# Designing a minibinder against an Actinomycetota glutaredoxin family protein

The target is a glutaredoxin family protein from Actinomycetota, possibly a single domain of it: MSLVLFSRPGCHLCDDARVILDRLGEPYEEVDITVDDALHAAYLERIPVVALDGKELFELFVDEPALRGRLDRVNRR

The starting minibinder has 84 residues: SLSKKEKNALDFLQMGVEFSARIRAELKAGVSPSVLRARIERFMSRLAMMRRHLKNMSKLTKRILNEVASMLEELLKEVEAAEN

Modelled complex:
């Protein structure tokens, strides 16, 4: 199971997403899109982006109940 | 100091500036106008989502988001002109 937050420094929307992810308690990787031009090109206007097992689930705003439900389904396996 | 809503709107303004510069560069480099138009329209949808999410917006927040909208509309016209 791979939970990833695509973000950048100084992004206030990303701070909001991080609060939600921290509250859910599931380990996640944070990827800084500014370290690579291809990442910046793909994500600059879409962050924060939350992906689970390579599938992008949310952009801008994270639906905490929906994400919790998806995590519960994955963890049952 | 700025409110959380104003900070979030400023994130969008920064995104709009960087996005516009990138779309214009890609158009010049020969990327398909239809691909670029679709990406612009998706950003416009994200802006509409932001407006719905931010209740009781200050005048400043509204002005910032209107600036982003104007940027995207201008950019869309530029890309659509390249399709013809």
């Amino acid at each position: 199971m791979s939970l990833v937050l695509f973000s950048r420094p100084g992004c206030h929307l990303c701070d909001d997403a991080r609060v939600i992810l921290d509250r859910l308690g599931e380990p996640y990787e944070e990827v800084d899109i500014t370290v690579d031009d291809a990442l910046h090109a793909a994500y600059l206007e879409r962050i924060p982006v939350v992906a689970l097992d390579g599938k992008e689930l949310f952009e801008l705003f994270v639906d905490e109940p929906a994400l919790r439900g998806r995590l519960d389904r994955v963890n049952r396996r | 100091s700025l409110s959380k809503k104003e900070k979030n709107a400023l994130d969008f303004l920064q995104m709009g500036v960087e996005f516009s510069a990138r779309i214009r560069a890609e158009l010049k480099a020969g990327v398909s106008p239809s691909v670029l138009r679709a990406r612009i329209e998706r950003f416009m949808s994200r802006l509409a989502m932001m407006r719905r999410h931010l209740k009781n917006m200050s005048k400043l927040t509204k002005r910032i988001l209107n600036e982003v909208a104007s940027m995207l509309e201008e950019l869309l016209k530029e890309v659509e002109a390249a399709e013809n």

All structures and binding outcomes here are predicted from computed models of the complex, not measured.

## Target loop residues 44 to 47 and the binder's periphery

Would R39K be expected to hurt the starting binder's grip on the target? Yes, predicted binding is far weaker. R39, on the binder's second helix, forms a salt bridge with target E45 and a hydrogen bond to the backbone of target A41. Lysine keeps the charge but only grazes these residues, which suggests that arginine's reach and broad hydrogen-bonding tip matter. The starting design remains the template, the best design so far, on which each substitution is made.

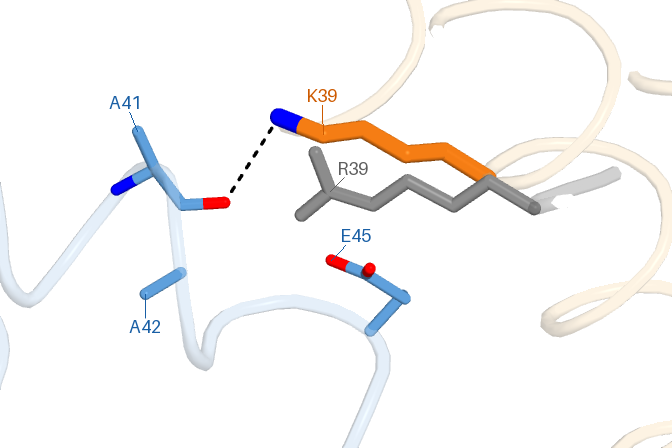
R39K beside target A41, A42 and E45, with the old side chain in gray, the new one in orange and target residues in blue. Dashes in these pictures mark polar contacts in a single prediction; the text counts only contacts that most of the models share.

If the binder carried E26R, would its predicted binding get stronger? Yes, it is modelled as stronger. Neither side chain at this first-helix position keeps up a contact with the target, so direct contacts do not explain the gain. Elsewhere, binder E18 and R22 settle against target H40, and binder R39 gains a hydrogen bond to the backbone of target A42. E26R joins the template.

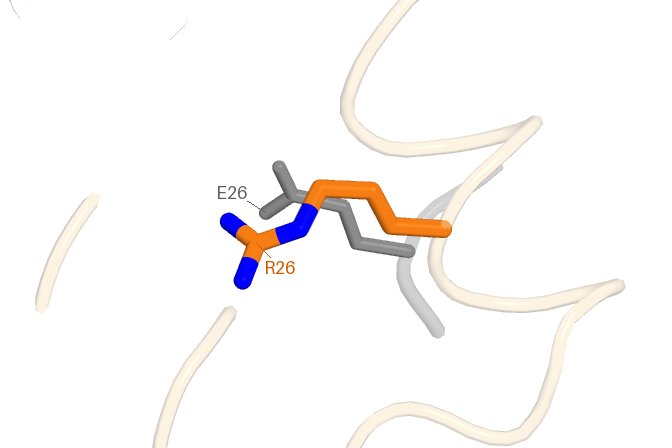
E26R on the binder, with no target residue near enough to be drawn.

Could you say whether the modelled binder attaches better after M15Q? No, it is predicted to attach far less well. M15, on the first helix, lies against target E45 and I47. Glutamine trades that packing for a hydrogen bond to the I47 backbone, and binder D11, F12 and E18 lose contacts too. A polar amide seems a poor replacement for methionine's flexible, nonpolar chain here, and the template keeps M15.

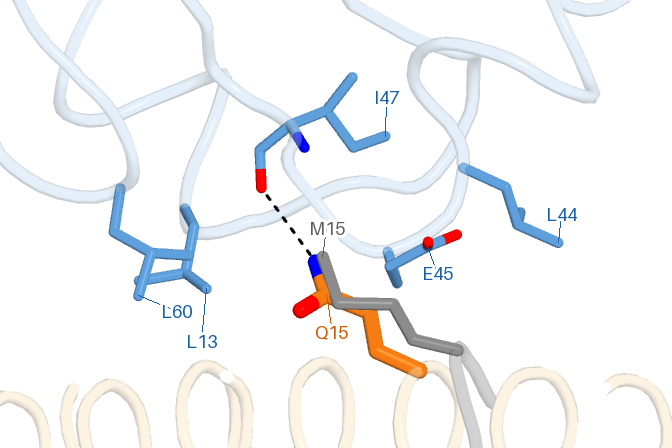
M15Q among target L13, L44, E45, I47 and L60.

What is the predicted consequence of F43Q for target engagement? Probably stronger engagement. F43, on the second helix, rests against target E45. Glutamine preserves that contact and adds a hydrogen bond to the E45 backbone, which a phenyl ring cannot make. This may explain the gain, although other contacts shift: binder M15 now reaches target R46, while binder E18 lets go of target H40. The template becomes E26R+F43Q.

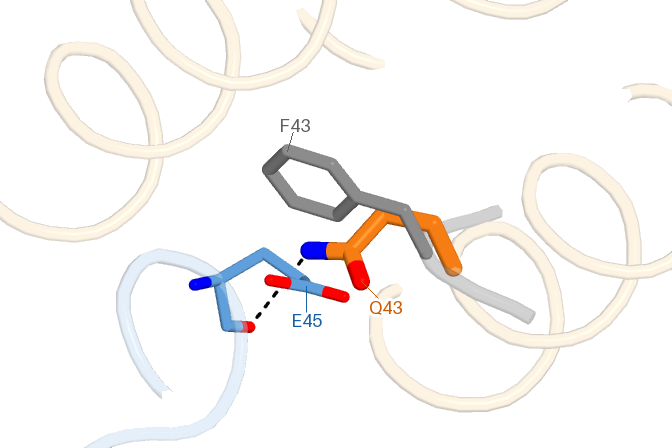
F43Q next to target E45.

Would M15Q be expected to hurt the binder's grip on this updated template? Yes, predicted binding is again far weaker. Methionine now nestles against target E45, R46 and I47, and glutamine once more offers only a hydrogen bond to the I47 backbone. The comparison with F43Q suggests that a new hydrogen bond is more useful when the existing packing survives. M15 stays.

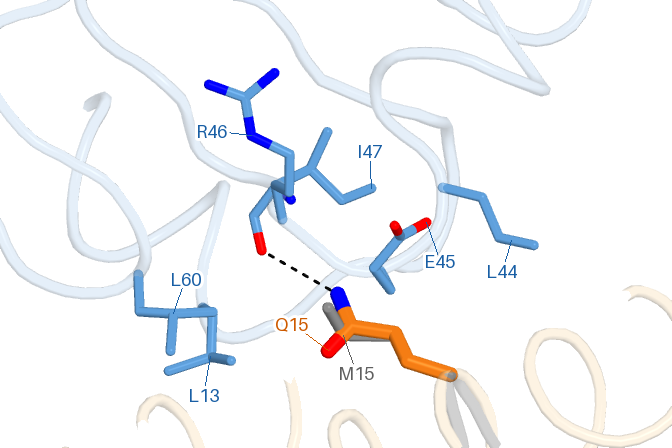
M15Q among target L13, L44, E45, R46, I47 and L60.

## Target loop residues 59 to 61

If the binder carried M50W, would its predicted binding get stronger? No, it is expected to weaken greatly. M50, on the second helix, fits against a hydrophobic patch formed by target L13, L60 and F61. With tryptophan, the binder cannot be placed reliably on the target, leaving no new contacts to interpret. The rigid double ring may be too bulky for a space that methionine can bend into. The template is unchanged.

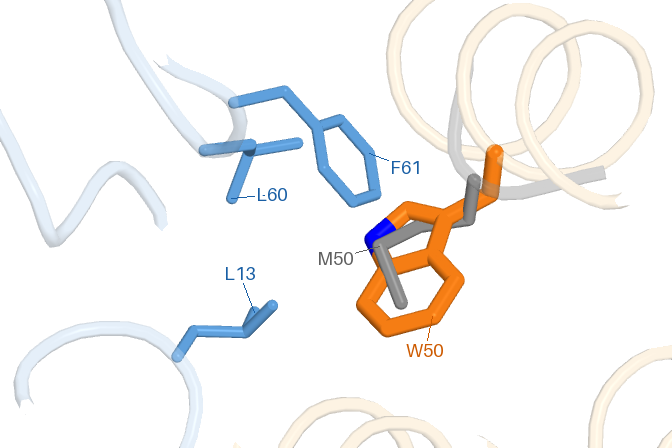
M50W with target L13, L60 and F61.

Does the modelled binder attach better after R46N? No, it is predicted to attach less well. Binder R46, on the second helix, forms a salt bridge with target E59 and leans on target L60 and target R46, despite the latter's like charge. Asparagine still touches L60, but it makes only a neutral hydrogen bond to E59 and loses the packing against the target's arginine. Those losses seem to outweigh any relief from repulsion, so the template keeps its arginine.

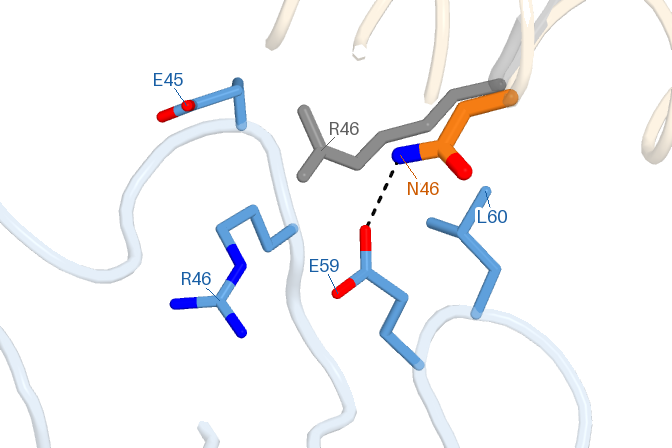
Binder substitution R46N beside target E45, R46, E59 and L60.

What is H53Q predicted to do to target engagement? Probably very little. H53, at the end of the second helix, touches target F61, and glutamine does the same. The contact apparently does not require a ring. With no clear gain, the template retains H53.

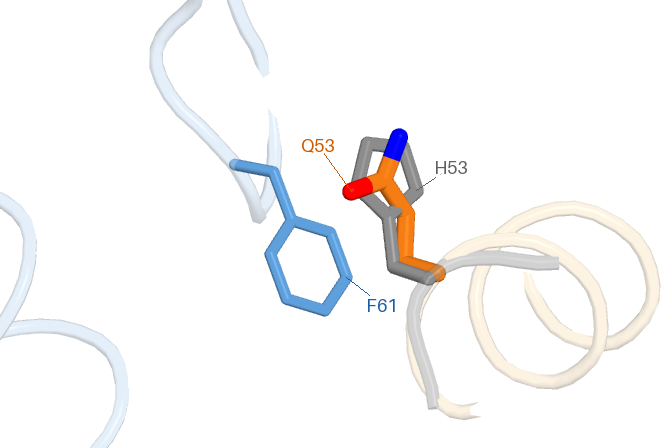
H53Q next to target F61.

Would H53F hurt the binder's modelled grip? No, binding is expected to hold steady. Phenylalanine also sits against target F61, but its more hydrophobic ring brings no evident advantage. Since histidine, glutamine and phenylalanine fare alike, this position looks tolerant. The template stays as it is.

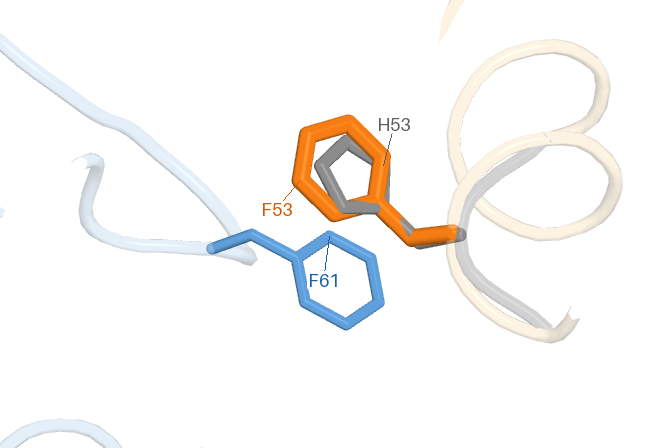
H53F next to target F61.

## Positively charged binder side chains

If the binder carried R22A, would its predicted binding get stronger? No, it is computed to stay about the same. In the template, R22 on the first helix lies across target A41 and L44, whereas alanine merely brushes L44. Losing most of the side chain costs little, so its contacts probably contribute little. The substitution is not carried forward.

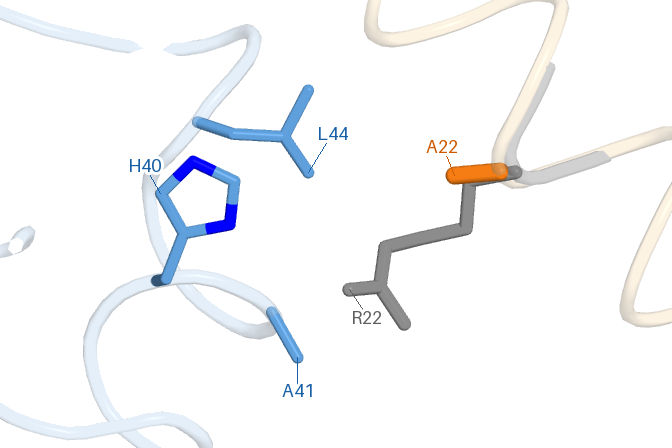
R22A near target H40, A41 and L44.

Can the binder be expected to attach better after K4R? No, it is predicted to attach about as before. Near the start of the first helix, lysine and arginine each touch target D16 and form a salt bridge with it. Unlike position 39, this site seems equally well served by either positive side chain. K4 remains in the template.

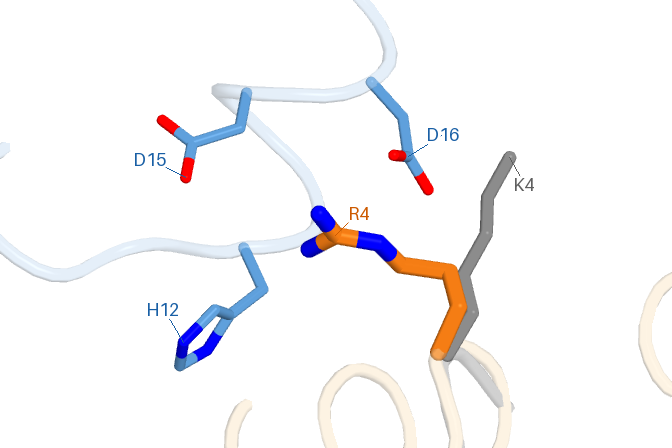
K4R near target H12, D15 and D16.

What consequence is predicted for target engagement with R46L? Probably weaker engagement. Leucine at binder position 46 makes contact with target R46, E59 and L60, but it cannot form arginine's salt bridge with E59. Both polar asparagine and nonpolar leucine fall short here, which points to the value of a long, positively charged side chain. Binder R46 is retained.

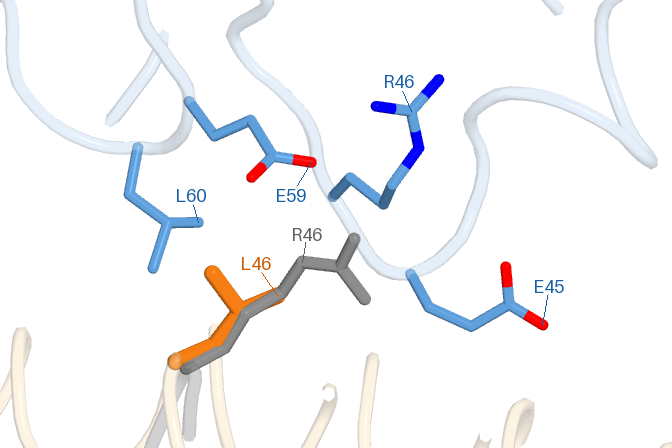
Binder substitution R46L beside target E45, R46, E59 and L60.

## The binding face of the binder's first helix

Would F12V be expected to hurt the binder's grip? Yes, predicted binding drops sharply. Binder F12 reaches target L60, while the shorter valine loses that contact and only skims target L13. Binder M49 also parts from target F61. Hydrophobic character alone seems insufficient without the size to reach this patch. The template keeps F12.

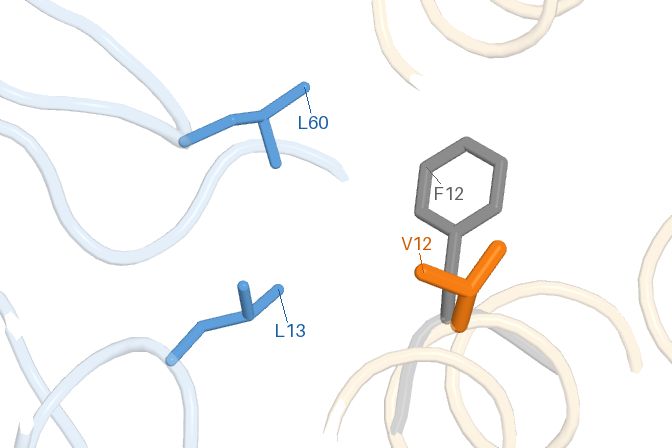
F12V with target L13 and L60.

If the binder carried F19S, would its modelled binding get stronger? No, it is predicted to weaken. The ring of binder F19 lies against target E45, whereas the small serine hardly reaches target L44 or E45. The hydrogen bond from binder Q43 to the E45 backbone also disappears, so the ring may both supply packing and support a neighboring contact. F19 stays.

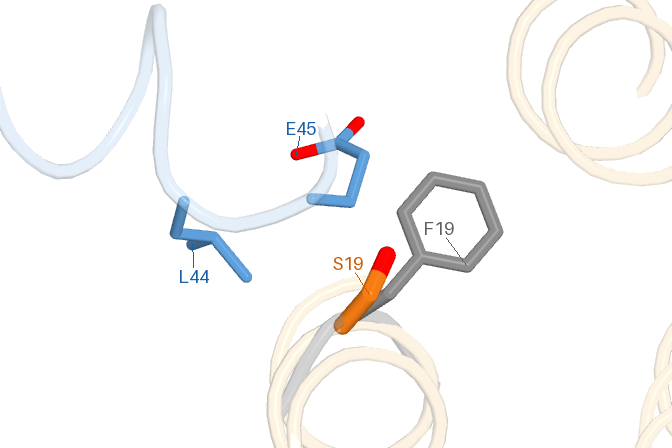
F19S beside target L44 and E45.

Could you say whether the modelled binder attaches better after N8F? Yes, it is predicted to attach better. Binder N8 touches target L13 and makes hydrogen bonds to its backbone and to target D16. Phenylalanine gives up those bonds but spreads across target H12, L13, D16 and F61. The broader packing probably outweighs polar bonds that must compete with water. The template becomes N8F+E26R+F43Q.

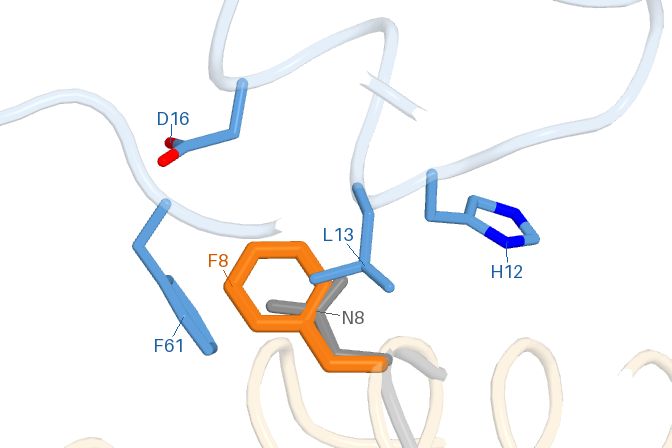
N8F among target H12, L13, D16 and F61.

What is the predicted effect of F8D on target engagement? Probably weaker engagement. Of the ring's contacts, aspartate keeps only the one with target L13, and it brings a negative charge close to target D16. Lost packing and repulsion may both contribute, and this design does not separate them. The template retains F8.

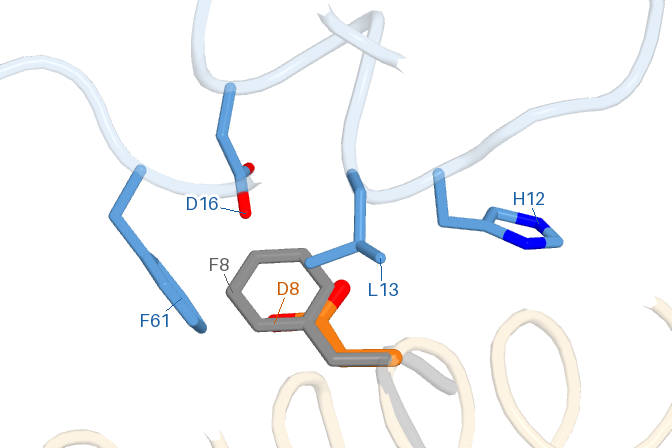
F8D among target H12, L13, D16 and F61.

Would D11A hurt the binder's modelled grip? Yes, binding is expected to be far weaker. Binder D11 tucks against target C11, H12 and L13, making hydrogen bonds to the backbone of H12 and L13 and to the H12 side chain. Aspartate suits the start of a helix like this one in the target, where backbone NH groups lack partners. Alanine cannot make these bonds, and its design yields no trustworthy arrangement of the complex, suggesting that D11 is an anchor. D11 is kept.

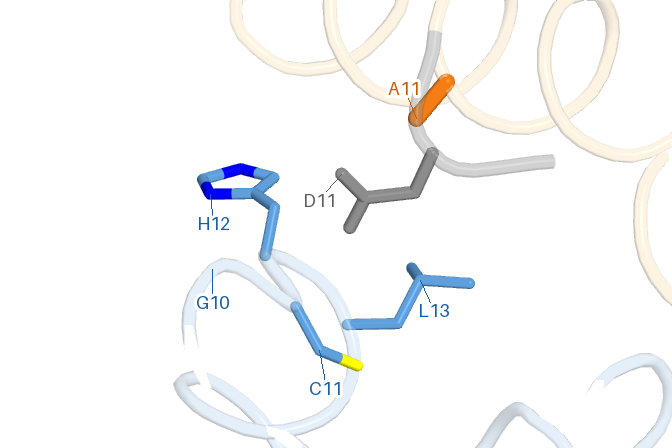
D11A beside target G10, C11, H12 and L13.

## The whole interface

The best design overall carries N8F+E26R+F43Q. It is predicted to bind far better than the starting design, and its interface is modelled with confidence.

Its sequence is: SLSKKEKFALDFLQMGVEFSARIRARLKAGVSPSVLRARIERQMSRLAMMRRHLKNMSKLTKRILNEVASMLEELLKEVEAAEN

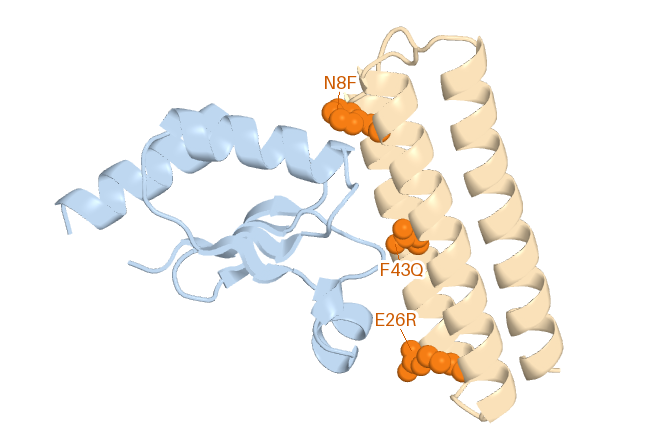
The final complex, with the target in pale blue, the binder in pale orange and the side chains changed by N8F+E26R+F43Q as orange spheres.

What does this target want from a binder? The predictions favor an aspartate at binder position 11 to meet the backbone of target H12 and L13, with well-fitted nonpolar side chains nearby. Phenylalanines at binder positions 8 and 12 and a flexible methionine at 50 cover the patch of target L13, L60 and F61. Along target residues 45 to 47, the models prefer methionine at binder position 15, phenylalanine at 19 and a glutamine at 43 that both packs and bonds to the backbone.

They also favor arginines at binder positions 39 and 46, paired with target E45 and E59, and an arginine at 26 whose benefit remains unexplained. Binder positions 4, 22 and 53 tolerate the substitutions tried.

The predictions argue against removing the aspartate at binder position 11, shrinking the rings at 12 or 19, or trading packing at 15 for a hydrogen bond. They also disfavor tryptophan at 50, shorter replacements for the arginines at 39 and 46, and a negative charge at 8 beside target D16.